Improving a minibinder against a Virulence-protein E N-terminal domain-containing protein

Target sequence: MNLYLRYFNREVLVSSVEEALDFLSSIPDIVLTHALEDDIRAYVASGVSYPKRYKVHQRAYFIIIKTTATTMTDFKEKKAMQPNIPLMEKHALATSAMTRLTEMQPGWYEGSLNFKRVVLVPATGKHEYRDTLFVVQCKANSGQDCYDRIVEYLRTRVDNRSQFPSAKGKNFQFRYLGMWK

Starting binder: MFFLDDNIEFLDLTIIDYSNGDRPYIIKFERKVDNTKTPYTLYIIEDEDGFTTAILRVNGVYYFLDEQ

Here is the predicted structure of the unmutated complex.
């Protein structure tokens, strides 16, 4: 079992926790207290397979990943076949896959809704539909609750003839941002 | 349940909350391309300020989604 470590653009693949601590000790920003060393040793010795990151200062983390990879190329491949999904949309996709629409998960949500807003066109004097994207962060109990809150808000702000698509279709997307104290 | 892409099937979600202030989300899904289903694991690690590390693992290879 090997260890991958990264701090900003510095990265290493090592074969022991001692080598990992040596790497971290070489980074001036990082203070290896006894408590931090003990936590790292506990993580490495554990059966936990998910990556773990450690805060250095605000917006600065190092990360440790336990792996069976023996080379950096086997672990991380910059030019390997990439997913056909843009990076920013991967986060939105993961949120949608992670939280089913009706699953109860209280917390902060980011919801986006493509809907048809009714507007009066001055040149023709007629009402027309305009495709409109609305994005918000709100407290909700589920993806469905997030959708309901968006529609409730929009019904107070747009022409009541506007059309809102189903929460279950492709025109509504949401992600769970987490619980906030 | 719905997804952004009909070729993606959700498999599993694990949320690990309140450990040291980070909140790892471990999402497993499959993506179908032609007749091949490929399993993916997505790790989203977020602190209480919303600072996020996102990592995709597929076929044993790691992709850092926030890396420039």

All structures and binding effects here are computed rather than measured, so they may be mistaken.

1. R23E/E46D/E48Q weakens predicted binding relative to the starting binder, which remains the parent. Binder positions 23 and 48 make no lasting contact before or after, and Asp46 only grazes target Arg53, as Glu46 did. Elsewhere, the binder's Asp22 stops packing against Arg53 while its Tyr18 and Phe29 gain contacts. These changes offer no clear explanation.

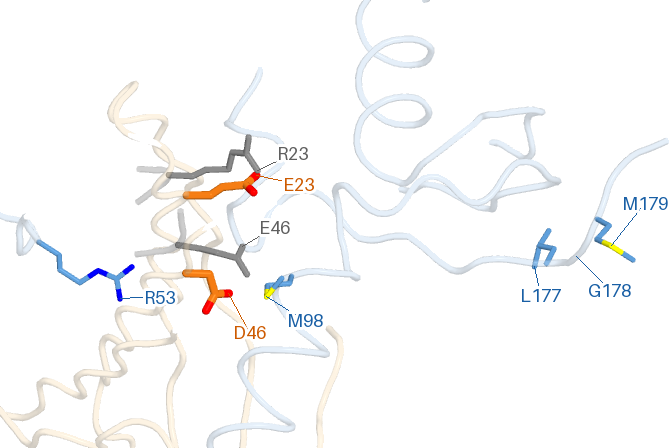
E46D and R23E near target Arg53, Met98 and Leu177, with old side chains in gray, new ones in orange and target residues in blue. In every panel, a dashed line is a polar contact in that particular model; only those that persist from model to model count as bonds in the text.

2. I26L/F64Q underperforms the parent by a wide margin in silico. Binder Phe64, on the fifth strand, lies against target Tyr4, Arg6, Ile65 and Lys76, whereas the polar Gln64 only brushes other residues. Leu26 loses the contact Ile26 made with target Tyr50. The binder shifts, and its Tyr62 loses a backbone hydrogen bond to target Phe75. Losing hydrophobic packing at two sites probably loosens the fit.

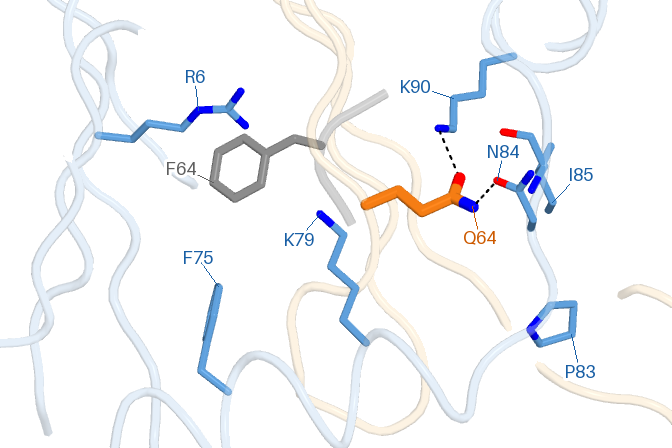
F64Q with target Arg6, Phe75, Pro83 and Ile85.

3. With F3R/L13F/D47N, predicted binding is reduced. The binder's Arg3 and Phe13 only skim target Ala92 and Ala97, respectively, so the larger surface they might offer goes mostly unused. On the third strand, Asn47 keeps Asp47's hydrogen bond to target Tyr61 but gives up its packing on that ring and its negative charge, either of which may matter.

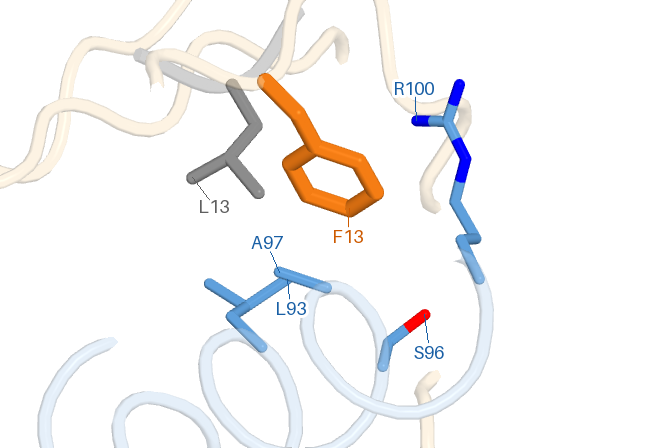
L13F with target Leu93, Ser96, Ala97 and Arg100, the old binder laid onto the new pose.

4. D22R/I27F gives weaker predicted binding. Asp22, on the binder's second strand, forms a salt bridge with target Arg53. Arg22 carries the same charge as that partner and makes no stable contact. Phe27 rests on target Ala97 just as Ile27 did, and the binder moves. The broken charge pair is the likeliest cause.

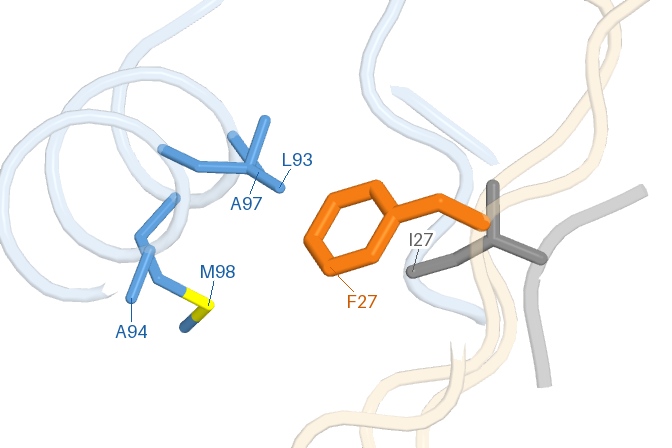
I27F with target Leu93, Ala94, Ala97 and Met98.

5. L13V/Y18F/E67Q leaves predicted binding about the same, and the parent is kept. In a shifted pose, binder Val13 reaches target Leu101 and Phe18 settles against target Tyr50 and Lys52, where the old residues had no lasting partners. Gln67 forfeits Glu67's salt bridge to target Lys76 but also removes a negative charge near target Glu11. Gains and losses may cancel.

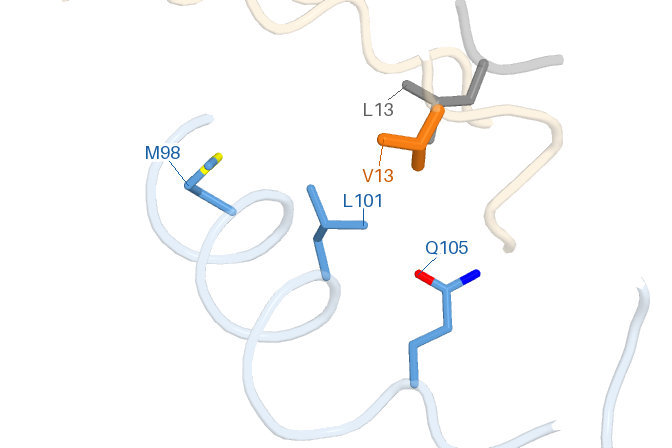
L13V with target Met98, Leu101 and Gln105.

6. Predicted binding is much weaker with R31L/V61E. No reliable pose emerges, so only the parent's contacts can guide us: binder Arg31 lies on target Ile85, and Val61 on target Lys76 and Glu77. A glutamate at 61 could be repelled by Glu77, although shortening and neutralizing residue 31 may contribute too.

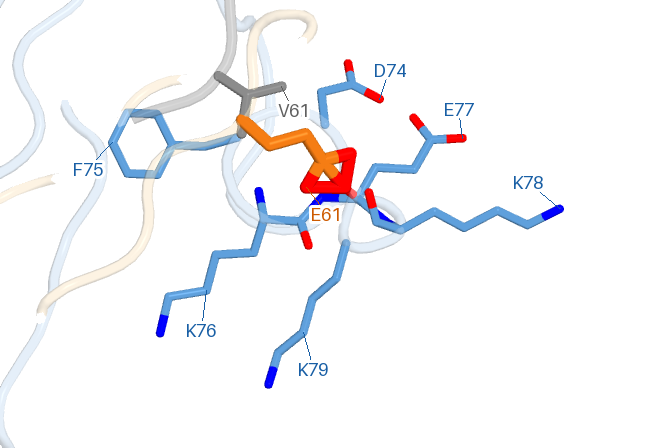
V61E with target Asp74, Phe75, Lys76 and Glu77.

7. R23S/D47N/I55L sharply reduces predicted binding, and the binder cannot be placed with confidence. In the parent, Arg23 has no regular partner, Asp47 engages target Tyr61, and Ile55 sits against target Pro51. Leucine branches differently from isoleucine and favors strands less, so it may fit poorly here. This is also the second design carrying Asn47 to fall behind.

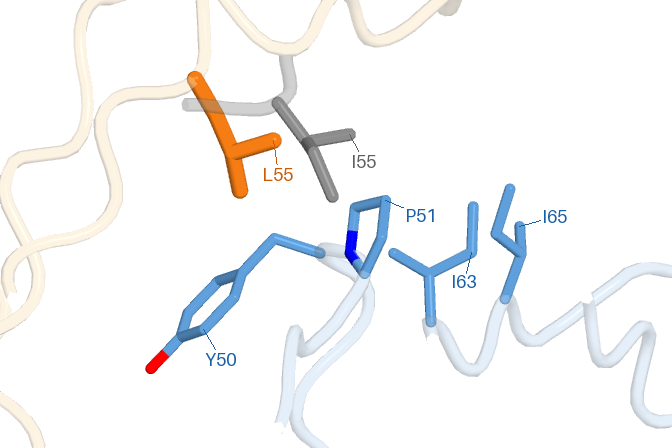
I55L with target Tyr50, Pro51, Ile63 and Ile65.

8. F10L/Y43F/V61N underperforms in silico. Binder Leu10 loses Phe10's contact with target Ala97, while Phe43 preserves Tyr43's packing on target Tyr50 and Pro51. Asn61 trades Val61's packing on target Lys76 and Glu77 for a hydrogen bond to the backbone of target Asp74. As the pose shifts, binder Phe64 also leaves target Ile65. The new polar contact seems not to repay the lost packing.

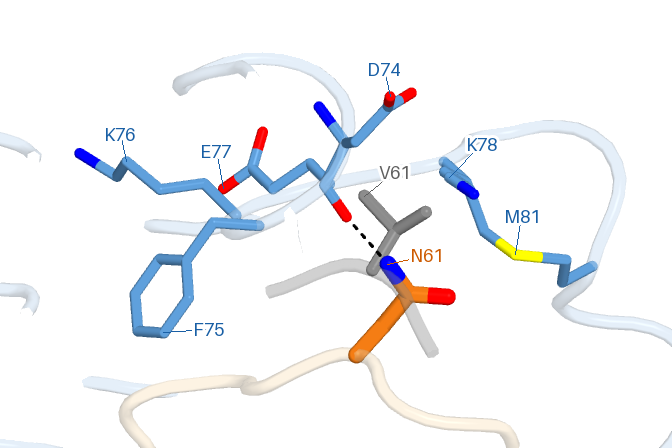
V61N with target Asp74, Phe75, Lys76 and Glu77.

9. E9K/Y18D/A54N improves predicted binding and becomes the parent. In a binder loop, Tyr18 had no lasting contact, but Asp18 packs against target Tyr50 and Lys52, hydrogen-bonding to the first and forming a salt bridge with the second. A carboxylate suits this pairing of hydroxyl and amine. Lys9 and Asn54, like their predecessors, make no steady contact. The binder repositions, with its Ser19 bonding to target Asp39, its Arg31 to the backbone of target Asn84, and its Leu56 meeting target Ile85. Asp18 is the most plausible contributor, though it is never tested alone.

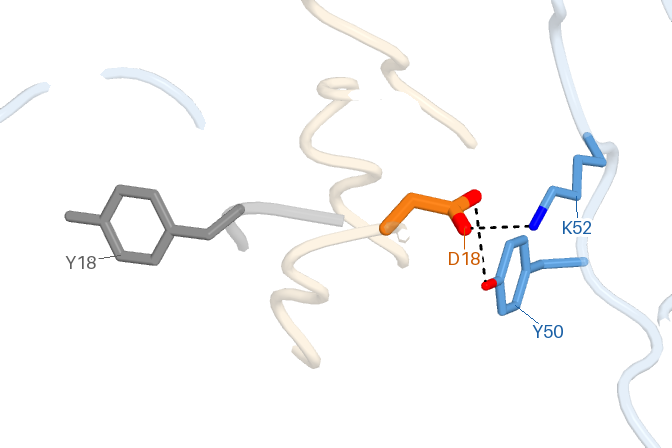
Y18D with target Tyr50 and Lys52, the old binder laid onto the new pose.

10. Against this new parent, D22Q/I45Y has weaker predicted binding. Binder Gln22 hydrogen-bonds to target Arg53 but cannot keep Asp22's salt bridge. Tyr45 still covers target Pro51 and Arg53, exchanging Ile45's backbone hydrogen bond with Arg53 for a bond to the Pro51 backbone. The binder shifts, and its Asp18 no longer packs against target Tyr50. The lost charge, the bulkier ring or both could be responsible.

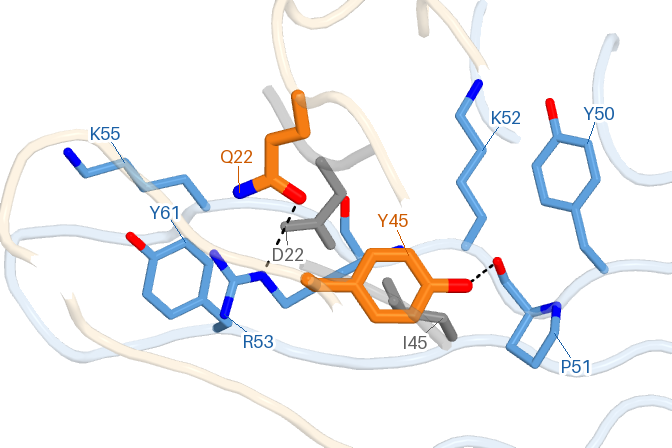
I45Y and D22Q with target Tyr50, Pro51, Lys52 and Arg53.

11. Predicted binding is essentially unchanged by F10L/F51L, so the parent stays. Binder Phe10 has no lasting contact in this parent, and Leu10 merely grazes the target helix around Ala97. Leu51 retains Phe51's backbone hydrogen bond to target Arg53 and its packing on target Tyr61, suggesting that a ring is not essential. In the adjusted pose, binder Asp47 leaves Tyr61 and, along with Asp49, forms salt bridges with target Lys55, which may compensate.

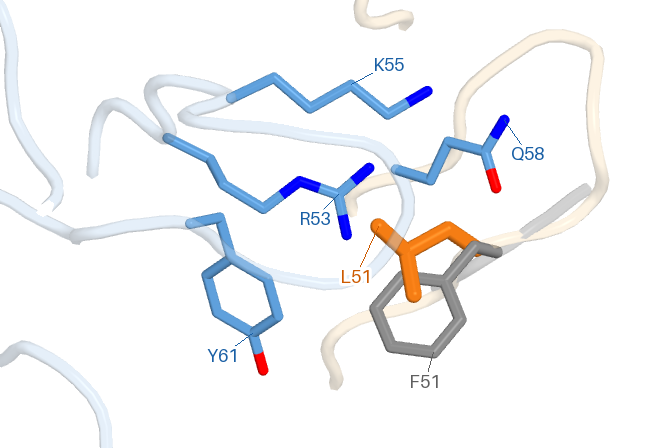
F51L with target Arg53, Lys55 and Tyr61, the old binder laid onto the new pose.

12. F10I/E67D outperforms the parent in silico and takes its place. On the binder's first strand, Ile10 packs against target Ala97 and Arg100, where Phe10 found no hold. Its compact, strand-favoring shape may suit this helix face. Near the binder's C-terminus, Glu67 only brushed target Lys79, while the shorter Asp67 forms a salt bridge with target Arg6. The pose shifts, and binder Phe2 meets target Ala92. Either replacement could account for the gain.

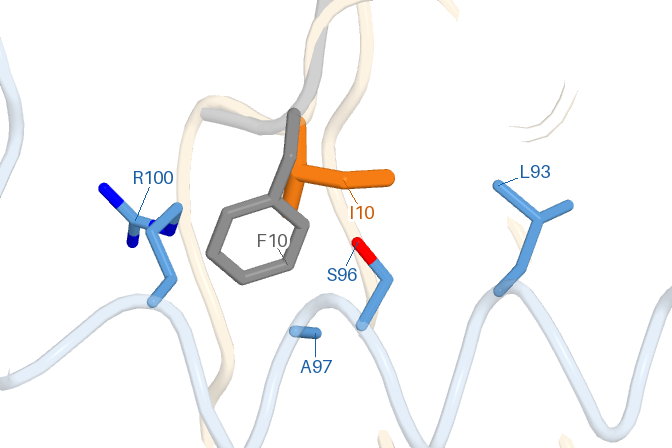
F10I with target Leu93, Ser96, Ala97 and Arg100, the old binder laid onto the new pose.

13. With I45T/D47E, predicted binding is far weaker than the updated parent's. The smaller, polar Thr45 still touches target Arg53 but loses Ile45's backbone bond to it and its packing on target Pro51. The longer Glu47 abandons target Tyr61 for a salt bridge with Arg53. Binder Asp18 also loses its hydrogen bond to target Tyr50 and its packing there and on Lys52. The new salt bridge apparently cannot offset the disruption along this stretch.

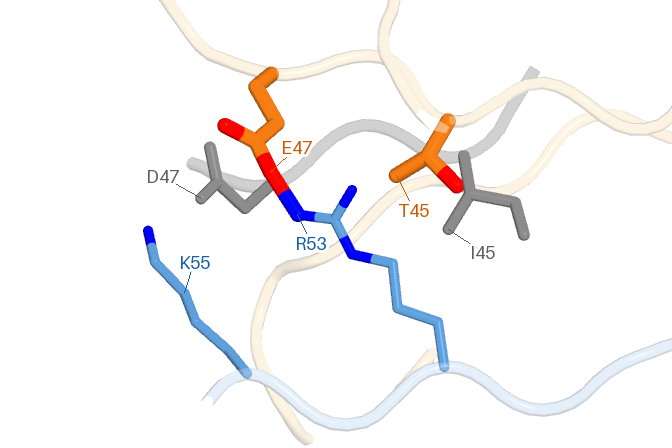
D47E and I45T with target Arg53 and Lys55, the old binder laid onto the new pose.

14. D12H/L42I/G60N greatly reduces predicted binding and yields no dependable pose. In the parent, binder Asp12 has no steady partner, Leu42 packs against target Lys90 and Leu93, and loop residue Gly60 lightly touches target Asp74 and Phe75. A side chain at 60 might crowd that approach, or Ile42 might fit the helix less well, but neither idea can be checked without a pose.

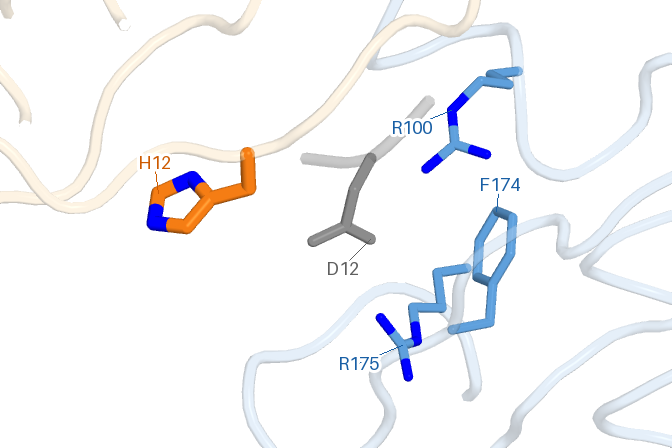
D12H near target Arg100, Phe174 and Arg175, the variant laid onto the parent's pose.

15. D12S/V61K performs about as well as the parent in silico and is not carried forward. Binder position 12 remains out of contact. Lys61 preserves Val61's packing on target Lys76 and Glu77, adding a salt bridge to Glu77 and a hydrogen bond to the backbone of target Thr73. The cost of ordering and desolvating a flexible lysine may offset these additions.

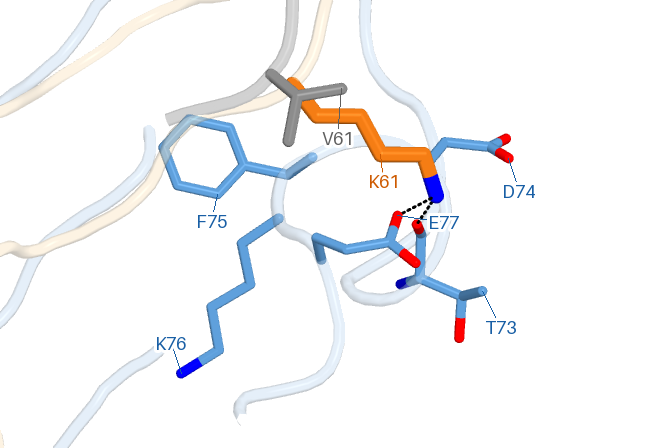
V61K with target Thr73, Lys76 and Glu77.

The best binder overall is design 12, which carries E9K/F10I/Y18D/A54N/E67D. It has a confidently modelled interface and stronger predicted binding than the starting binder.

Final sequence: MFFLDDNIKILDLTIIDDSNGDRPYIIKFERKVDNTKTPYTLYIIEDEDGFTTNILRVNGVYYFLDDQ

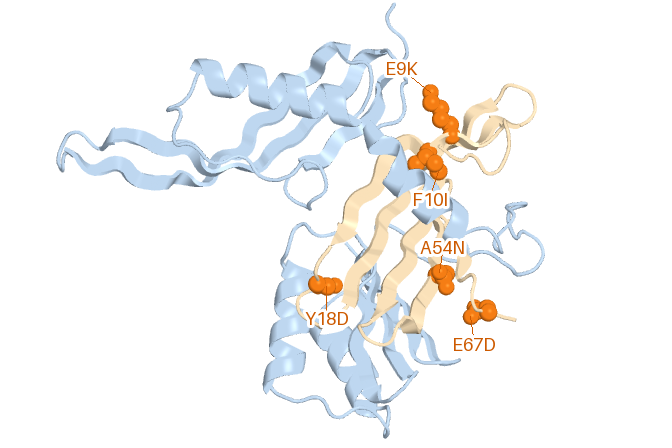
The final complex, with the target in pale blue, the binder in pale orange and side chains that differ from the start as orange spheres.

What does this target want? Every design combines replacements, so preferences at single positions are inferences. Along target residues 50 to 53 and nearby Tyr61, the predictions favor binder aspartates at 18, 22 and 47, facing Lys52, Arg53 and Tyr61, respectively. They also favor hydrophobic cover for target Tyr50 and Pro51 from binder Ile26, Tyr43, Ile45 and Ile55, while binder position 51 accepts phenylalanine or leucine.

On the binder's fifth strand, the predictions favor keeping Tyr62 paired with the backbone of target Phe75, Phe64 against target Tyr4, Arg6 and Ile65, and valine or lysine at 61 to pack on target Lys76 and Glu77. Binder Asp67 supplies a countercharge for target Arg6. Against the target helix spanning Lys90 to Arg100, they favor aliphatic residues such as binder Ile10 and Leu42.

The predictions argue against removing the charge at binder position 22, replacing Ile45 or Asp47, putting an acid at 61, or making 64 polar. A new hydrogen bond or salt bridge is not enough in itself, especially when it displaces existing packing.